# Fitting a minibinder to an EexN family lipoprotein

The surface in question is an almost entirely helical stretch of an EexN family lipoprotein from Undibacterium, where aromatic and aliphatic side chains mingle with polar and charged ones. The binder is a miniprotein of 81 residues. Every structure here is predicted, and each verdict on binding comes from assessing those modelled interfaces rather than from measurement.

The target, possibly one domain of the protein: MKNTKQILKHLLLLTIASIAACSKPYEPKTIKYYAEHIAEAKLLVDKCVPQREKIVGYVNTPQGLDCNNAIEAYQNDQWDQYQKKLQESVNKFKRPFVAPK

The starting binder: SEAEELLEAFSDDDEQYFALEFLEAQERLPESVRRNFKLFQAAMKLSEEVLDALDSDEVDIEKLEEIAQAAQKVEKRARNS

Structure prediction before any mutation:
């Protein structure tokens, strides 16, 4: 009689399938992670910005949070690079100036 | 805007030098532009045009004024969307 072995095998397969079917939920990466992996951030931004425009409530999903974190890191990186290049260009004129507040 | 007023108040190369340092003092991307990715992309394209103008043999004040006006339009669109 092979019933108990087959039953155990089916229970084991169901357990494994349940673990695989309950694969780790989508976990958004942090702004810090994307700041350290800008190429990955840019790739995600290119995919997720169109979805953000189409899907109502996207920002309330894990995918939407991941997208927003990647966007923020990418924007900070791009703005920082611009500011560095601007400073280098201004330095060519070598004009000391303290802007009024 | 204050940037446009400062640009008009100065002459020649000193005006351009001061205007460039004033534009450098804008350290933060406006929040309205950050919230709208299309407006962010437009702002970065305008920033690239600033760098191109600075690389020319003569700094182009007309171009810098055009960029300042375009930046105001970007901010206005962000407020209206």
């Amino acid at each position: 009689m092979k019933n108990t072995k087959q039953i155990l095998k089916h229970l084991l397969l169901l357990t494994i399938a349940s673990i695989a079917a309950c694969s780790k939920p989508y976990e958004p990466k942090t702004i810090k992670y994307y700041a350290e992996h800008i190429a990955e951030a840019k790739l995600l931004v290119d995919k997720c910005v169109p979805q953000r425009e189409k899907i109502v409530g996207y920002v309330n999903t894990p995918q939407g949070l991941d997208c927003n974190n990647a966007i923020e890191a990418y924007q900070n990186d791009q703005w920082d690079q611009y500011q560095k290049k601007l400073q280098e260009s201004v330095n060519k004129f070598k004009r000391p100036f303290v802007a009024p507040k | 805007s204050e940037a446009e007023e400062l640009l008009e108040a100065f002459s020649d190369d000193d005006e351009q030098y001061f205007a460039l340092e004033f534009l450098e003092a804008q350290e933060r991307l406006p929040e309205s532009v950050r919230r709208n990715f299309k407006l962010f992309q437009a702002a970065m394209k305008l920033s690239e045009e600033v760098l191109d103008a600075l690389d020319s043999d003569e700094v182009d004040i007309e171009k810098l004024e055009e960029i300042a006006q375009a930046a105001q339009k970007v901010e206005k669109r962000a407020r209206n969307s």

Each step makes substitutions in the baseline, the best design so far, and is compared with it. The first baseline is the starting binder, which the model cannot place on the target with confidence.

## The binder's second helix and the adjoining loop

What does R35V do in a binder loop? It is predicted to impair binding. A long, charged side chain becomes a short, branched one, but neither design docks convincingly, so there are no contacts to explain the difference. The baseline stays.

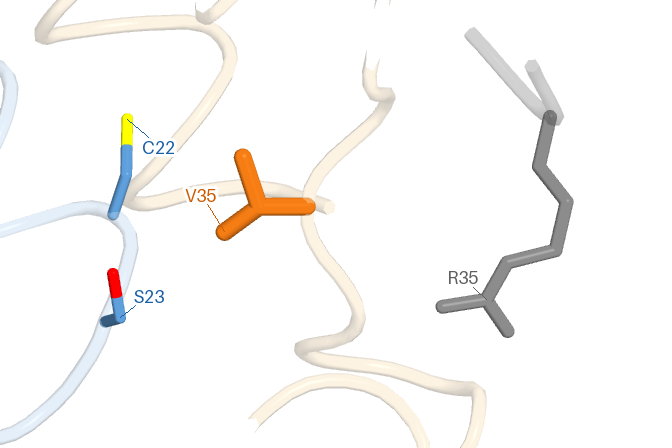
R35V near target C22 and S23, with the old binder laid onto the new pose; the old side chain is gray, the new one orange and the target's residues blue. Only one of the repeated predictions is pictured each time, with dashes for its possible hydrogen bonds; the text goes by what most predictions agree on, which may be fewer bonds.

How does P30A fare in the binder's second helix? It is predicted to improve binding greatly. The binder now takes up a definite pose, although A30 only grazes target W79. Proline lacks the backbone NH that a helix uses for hydrogen bonding, so alanine probably helps by making the helix more regular. This design becomes the baseline.

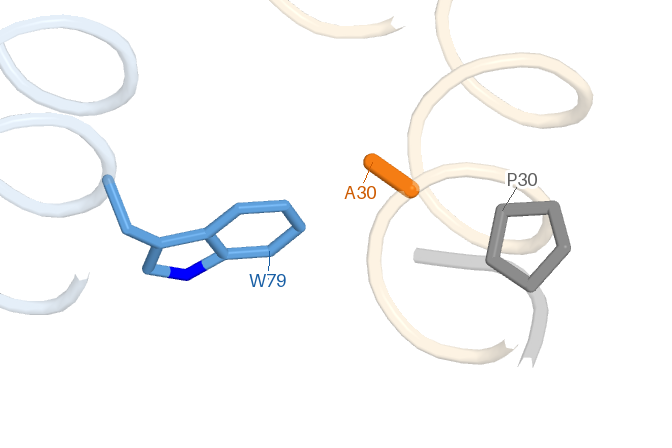
P30A beside target W79, with the old binder laid onto the new pose.

## The edge around target S89 and F93

Does F10A+Q16M, in the first and second helices, make a difference? Predicted binding is about the same. Binder position 10 has no lasting target contact either way, and M16 rests against target F93 as Q16 does. Binder D14 loses its salt bridge to target R95, and binder L20 its contact with F93, at no evident net cost. Neither substitution is kept.

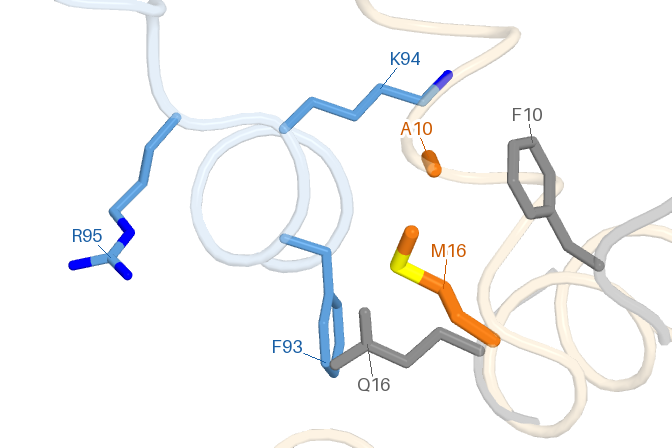
Q16M and F10A, with target F93, K94 and R95.

What comes of D55E in the third helix? The design is less likely to bind, by the model. E55 retains the hydrogen bond to target S89, also presses against that serine and forms a salt bridge with target K92, while the bridge from binder D14 to target R95 disappears. These contacts do not readily explain the decline, and they show that an added salt bridge is no guarantee of progress. D55 stays.

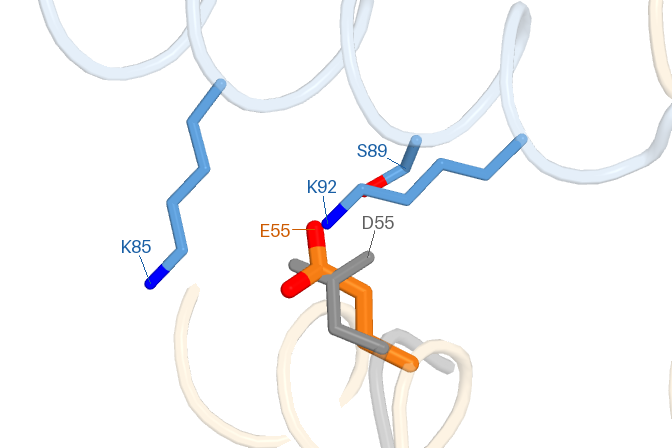
D55E with target K85, S89 and K92.

What happens with L20F+Q26L in the second helix? The pair is predicted to improve binding by a large margin. Where binder L20 meets only target F93, F20 spreads across L86, V90 and F93, a nonpolar patch suited to a broad ring. Binder position 26 has no consistent target contact before or after, though leucine might steady the helix. Elsewhere, binder F37 gains contact with target Q75, and binder D14 loses target R95. The credit cannot be divided between the substitutions, and both enter the baseline.

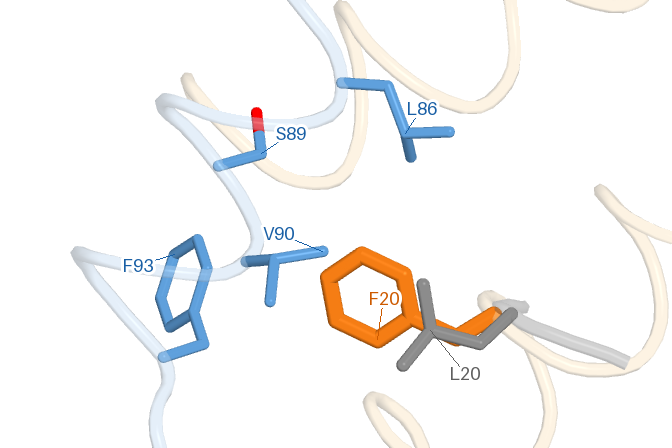
L20F with target L86, S89, V90 and F93.

## The face of the third helix

How does the interface respond to L51W? The design is far less likely to bind, by the model. Binder L51 sits against target Y82, K85 and L86, whereas W51 leaves Y82 and reaches S89. The effects spread. Binder E27 switches its hydrogen bond from target Y82 to Q83, binder F37 loses target Y74, and binder M44 loses target W79. Binder L23 and F40 make new contacts, but the bulky indole seems to shift the whole fit. Leucine is retained.

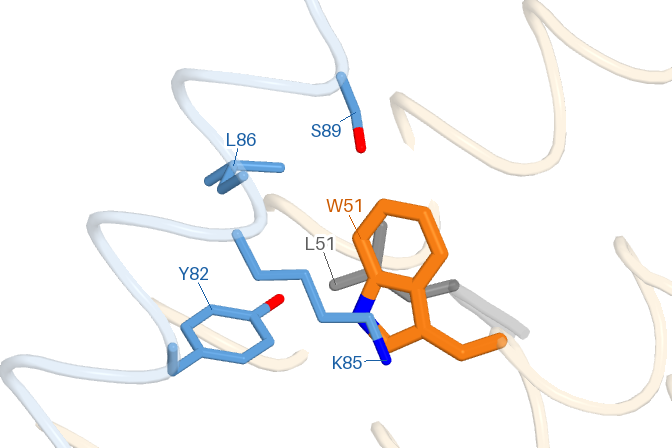
L51W with target Y82, K85, L86 and S89.

What is the effect of F37R, in the same helix? It is predicted to impair binding severely. Binder F37 nestles among target V45, V49, Y74 and Q75, and arginine keeps only V49. A flexible, charged side chain is probably a poor replacement for a flat ring in this largely nonpolar pocket. The baseline is unchanged.

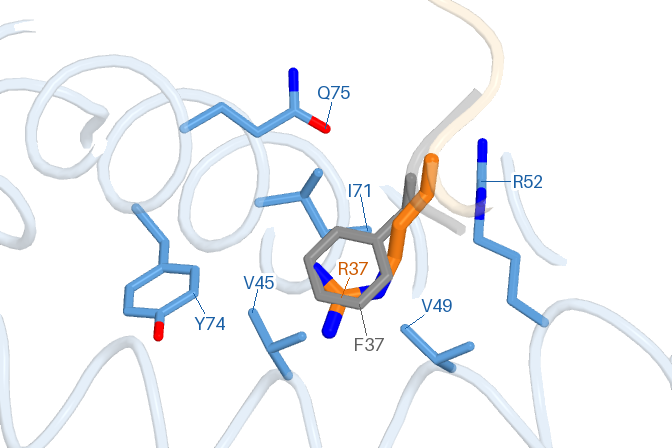
F37R with target V45, V49, R52, I71, Y74 and Q75.

And F37L+L51I, which keeps both positions hydrophobic? By the model, this design is much less likely to bind. It has no reliable pose in which to trace either the pocket contacts of binder F37 or those of binder L51. Leucine may underfill the pocket, and isoleucine, branched close to the backbone, may suit the helix less well. Either or both could be responsible, and neither is kept.

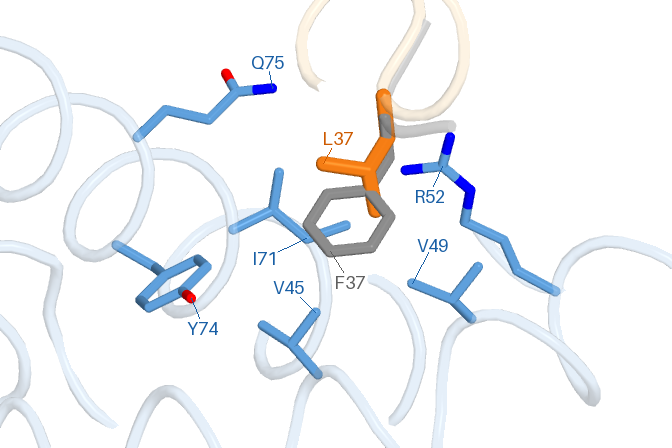
F37L with target V45, V49, R52, I71, Y74 and Q75.

Where does F37S+Q41Y lead? It is predicted to impair binding greatly. The small S37 only brushes target V49, I71 and Q75, and Y41 lies against target Q78 without the hydrogen bond that Q41 makes. At the far edge, binder D13 gains a backbone hydrogen bond to target R95, and binder F20 meets target F97. An emptied pocket is a plausible cause, though the lost bond to Q78 may contribute. The baseline stands.

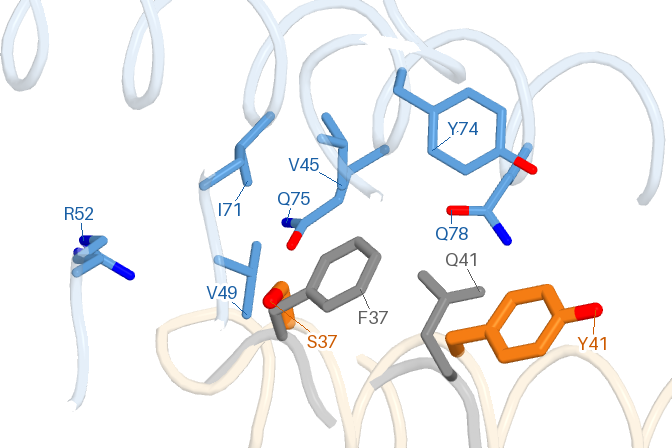
F37S and Q41Y with target V45, V49, R52, I71, Y74, Q75 and Q78.

## Target W79, Y82 and the flanking regions

What follows from E27K+Q41M, in the second and third helices? The design is far less likely to bind, by the model. Binder E27 lies against target W79 and Y82 and hydrogen-bonds to Y82, while K27 keeps only W79. M41 touches target Y74 and Q78 but gives up the bond to Q78. The salt bridge to target K85 passes from binder D52 to E48, and binder D55 lets go of target S89. The lost hydrogen bonds together may account for the drop. The pair is discarded.

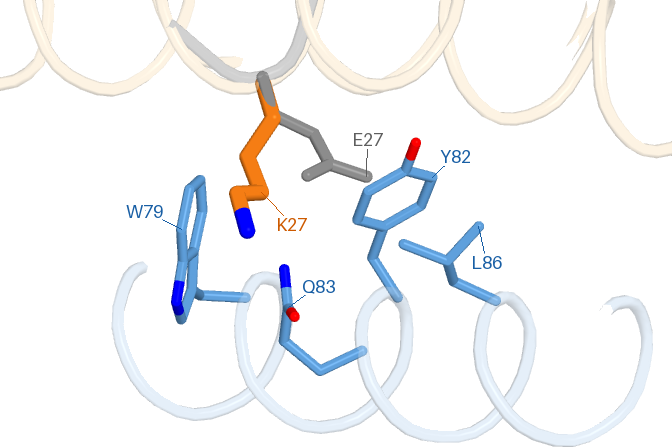
E27K with target W79, Y82, Q83 and L86.

Does D13P matter in a binder loop? It leaves predicted binding essentially unchanged. Neither residue holds a lasting contact with the target, and a loop can often accommodate proline more easily than a helix can. The baseline keeps D13.

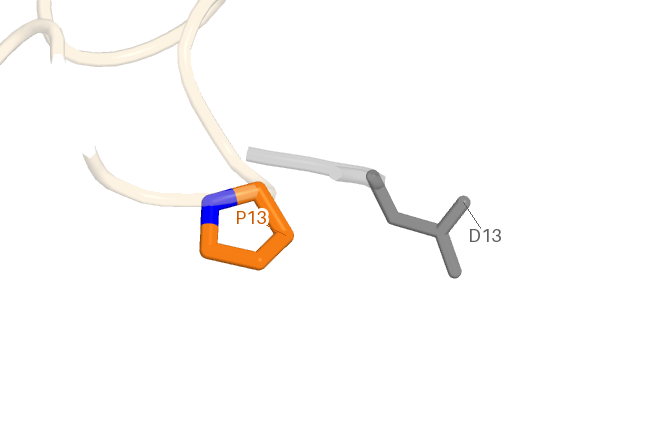
D13P, with the old binder laid onto the new pose and no target residue close enough to be drawn.

How does M44P+D52L play out in the third helix? It is predicted to impair binding severely, and the model no longer settles on a pose. In the baseline, binder M44 lies against target W79 and Y82, and binder D52 pairs with target K85. Proline probably distorts the helix, and leucine cannot form a salt bridge, but their effects are not separated. Neither is carried forward.

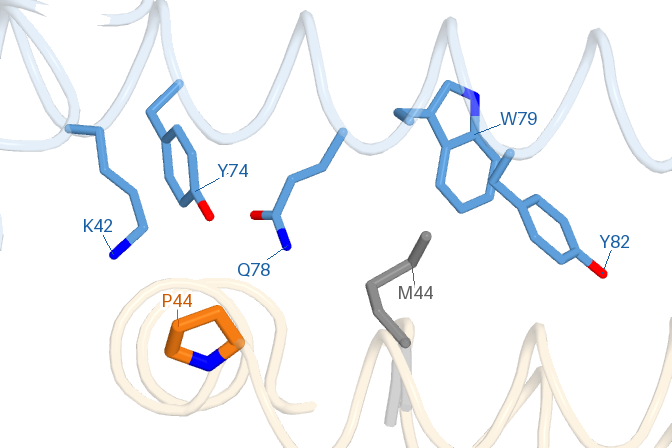
M44P with target K42, Y74, Q78, W79 and Y82, the variant laid onto the earlier design's pose.

What about L51M? The model makes this design less likely to bind. M51 meets the same target residues as leucine, Y82, K85 and L86, while binder D55 trades its hydrogen bond to target S89 for a salt bridge with K92. Together with the tryptophan result, this suggests that the site prefers leucine's compact shape to a longer or bulkier one. L51 remains.

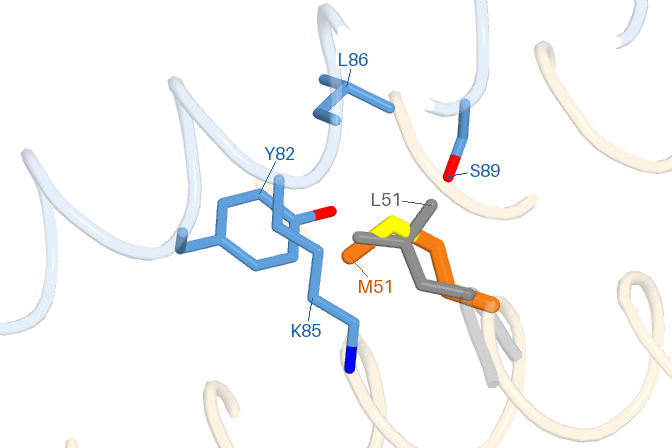
L51M with target Y82, K85, L86 and S89.

## Around target L86 and F93

What does F20Q change? Predicted binding stays about level. Q20 gives up target L86, V90 and F93 and touches V98 instead, and binder Q16 also loses F93. The ring is apparently dispensable despite its contacts, which cautions against crediting the gain from L20F+Q26L to phenylalanine alone. F20 stays in the baseline.

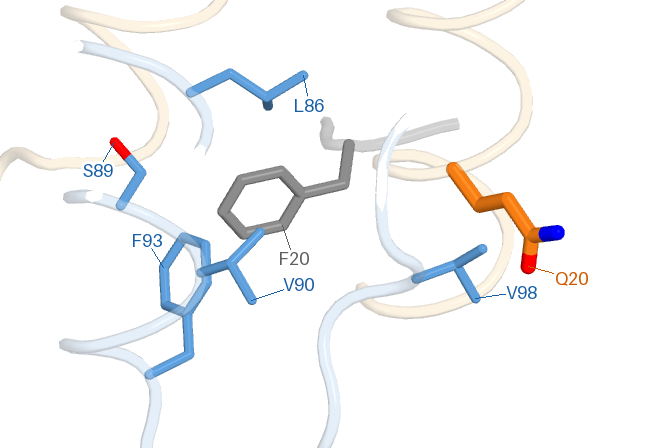
F20Q with target L86, S89, V90, F93 and V98.

How does E27Y+L54N, spanning the second and third helices, compare? This design is much less likely to bind, by the model. Y27 still lies against target W79 and Y82 and adds Q83, but its hydrogen bond goes to Q83 instead of Y82. N54 bonds to target S89, where L54 only skims F93. Binder L23, A30 and M44 gain contacts, while binder F20 loses target L86 and binder D52 loses target K85. The missing bond to Y82 recurs here and may matter, though position 27 is not tested alone. Both substitutions are dropped.

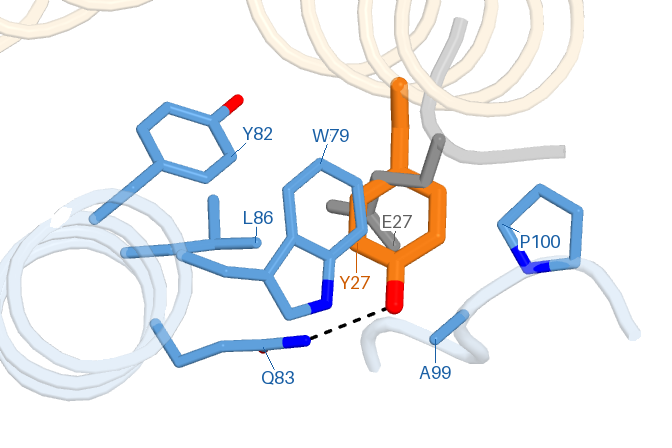
E27Y with target W79, Y82, Q83, L86, A99 and P100.

What does L54F do by itself? It makes no appreciable difference to predicted binding. The light touch of binder L54 on target F93 gives way to no regular contact at all, so this position seems peripheral. The baseline keeps leucine.

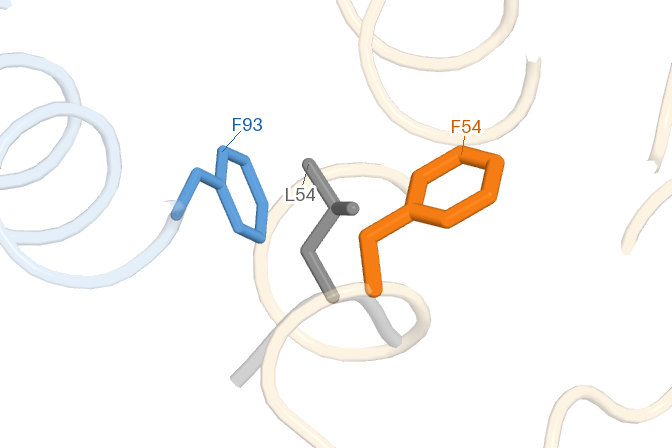
L54F with target F93.

## From the target's valine pocket to W79

What is the result of R34K in the binder loop? It is predicted to impair binding. K34 preserves the backbone hydrogen bond to target Q75 and the hydrogen bond to N76, but loses the salt bridge to E72 and the snug fit against Q75. The charge is the same, so arginine's longer reach and flat guanidinium group probably make the difference. R34 stays.

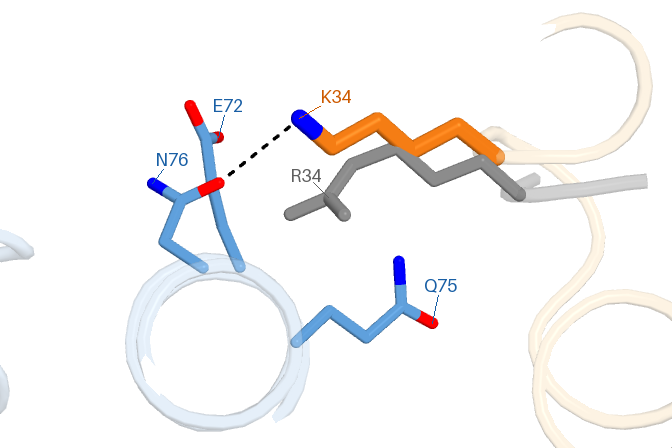
R34K with target E72, Q75 and N76.

How does the pocket take F37D? The design is far less likely to bind, by the model, and has no trustworthy pose. A short, charged side chain replaces the ring that lies among target V45, V49, Y74 and Q75. Burying a carboxylate there is probably costly, and it would leave much of the space unfilled. F37 is retained.

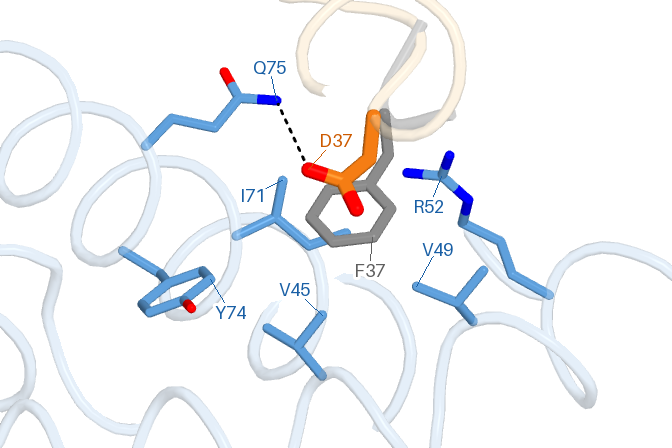
F37D with target V45, V49, R52, I71, Y74 and Q75.

What does reversing a charge with E31R do in the second helix? The design is more likely to bind, by the model. Both glutamate and arginine rest on target W79, and the salt bridge from binder D52 to target K85 is lost, so the contacts alone do not explain the gain. A positive side chain can interact favorably with an indole ring, which is one possible reason. E31R joins the baseline.

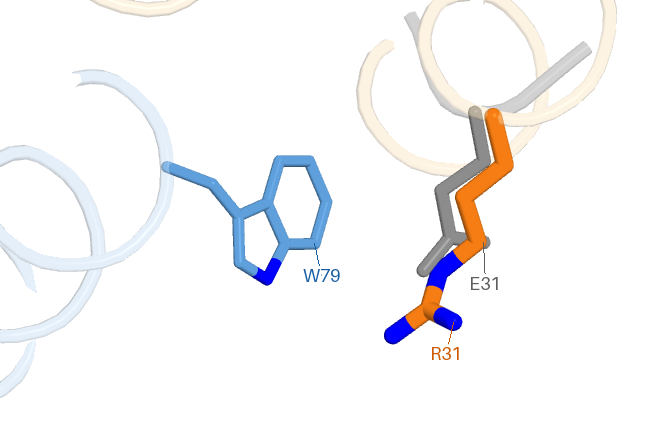
E31R with target W79.

## The resulting complex

The best design overall carries L20F+Q26L+P30A+E31R. It is predicted to bind far better than the starting binder, and its interface is modelled with confidence.

Its sequence: SEAEELLEAFSDDDEQYFAFEFLEALERLARSVRRNFKLFQAAMKLSEEVLDALDSDEVDIEKLEEIAQAAQKVEKRARNS

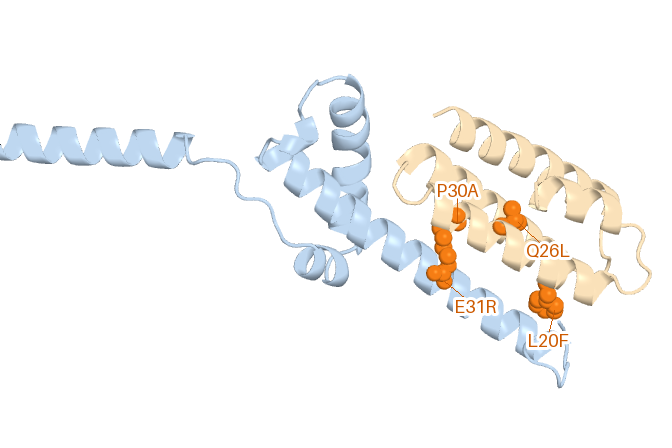
The whole final complex, with the target pale blue, the binder pale orange and the side chains that differ from the start as orange spheres.

## What this target wants from a binder

The predictions favor phenylalanine at binder position 37, filling the pocket made by target V45, V49, I71, Y74 and Q75. Charged replacements fare very poorly, as do the paired substitutions that put leucine or serine there. Nearby, they favor arginine over lysine at binder position 34, where it links target E72, Q75 and N76. At binder position 51, against target Y82, K85 and L86, leucine is preferred to methionine or tryptophan.

Around target W79 and Y82, the favored binder has arginine at 31, methionine at 44 and glutamate at 27, the last hydrogen-bonded to Y82. Binder Q41 bonds to target Q78. The evidence for positions 27, 41 and 44 is less direct, since each changes only in a pair. At binder position 55, aspartate bonded to target S89 is favored over glutamate.

The edge near target F93 looks more forgiving, with binder positions 16, 20 and 54 tolerating the replacements tried. Overall, the predictions favor keeping proline out of the contact helices, keeping charge out of the pocket, and not adding bulk or salt bridges at the expense of the existing fit.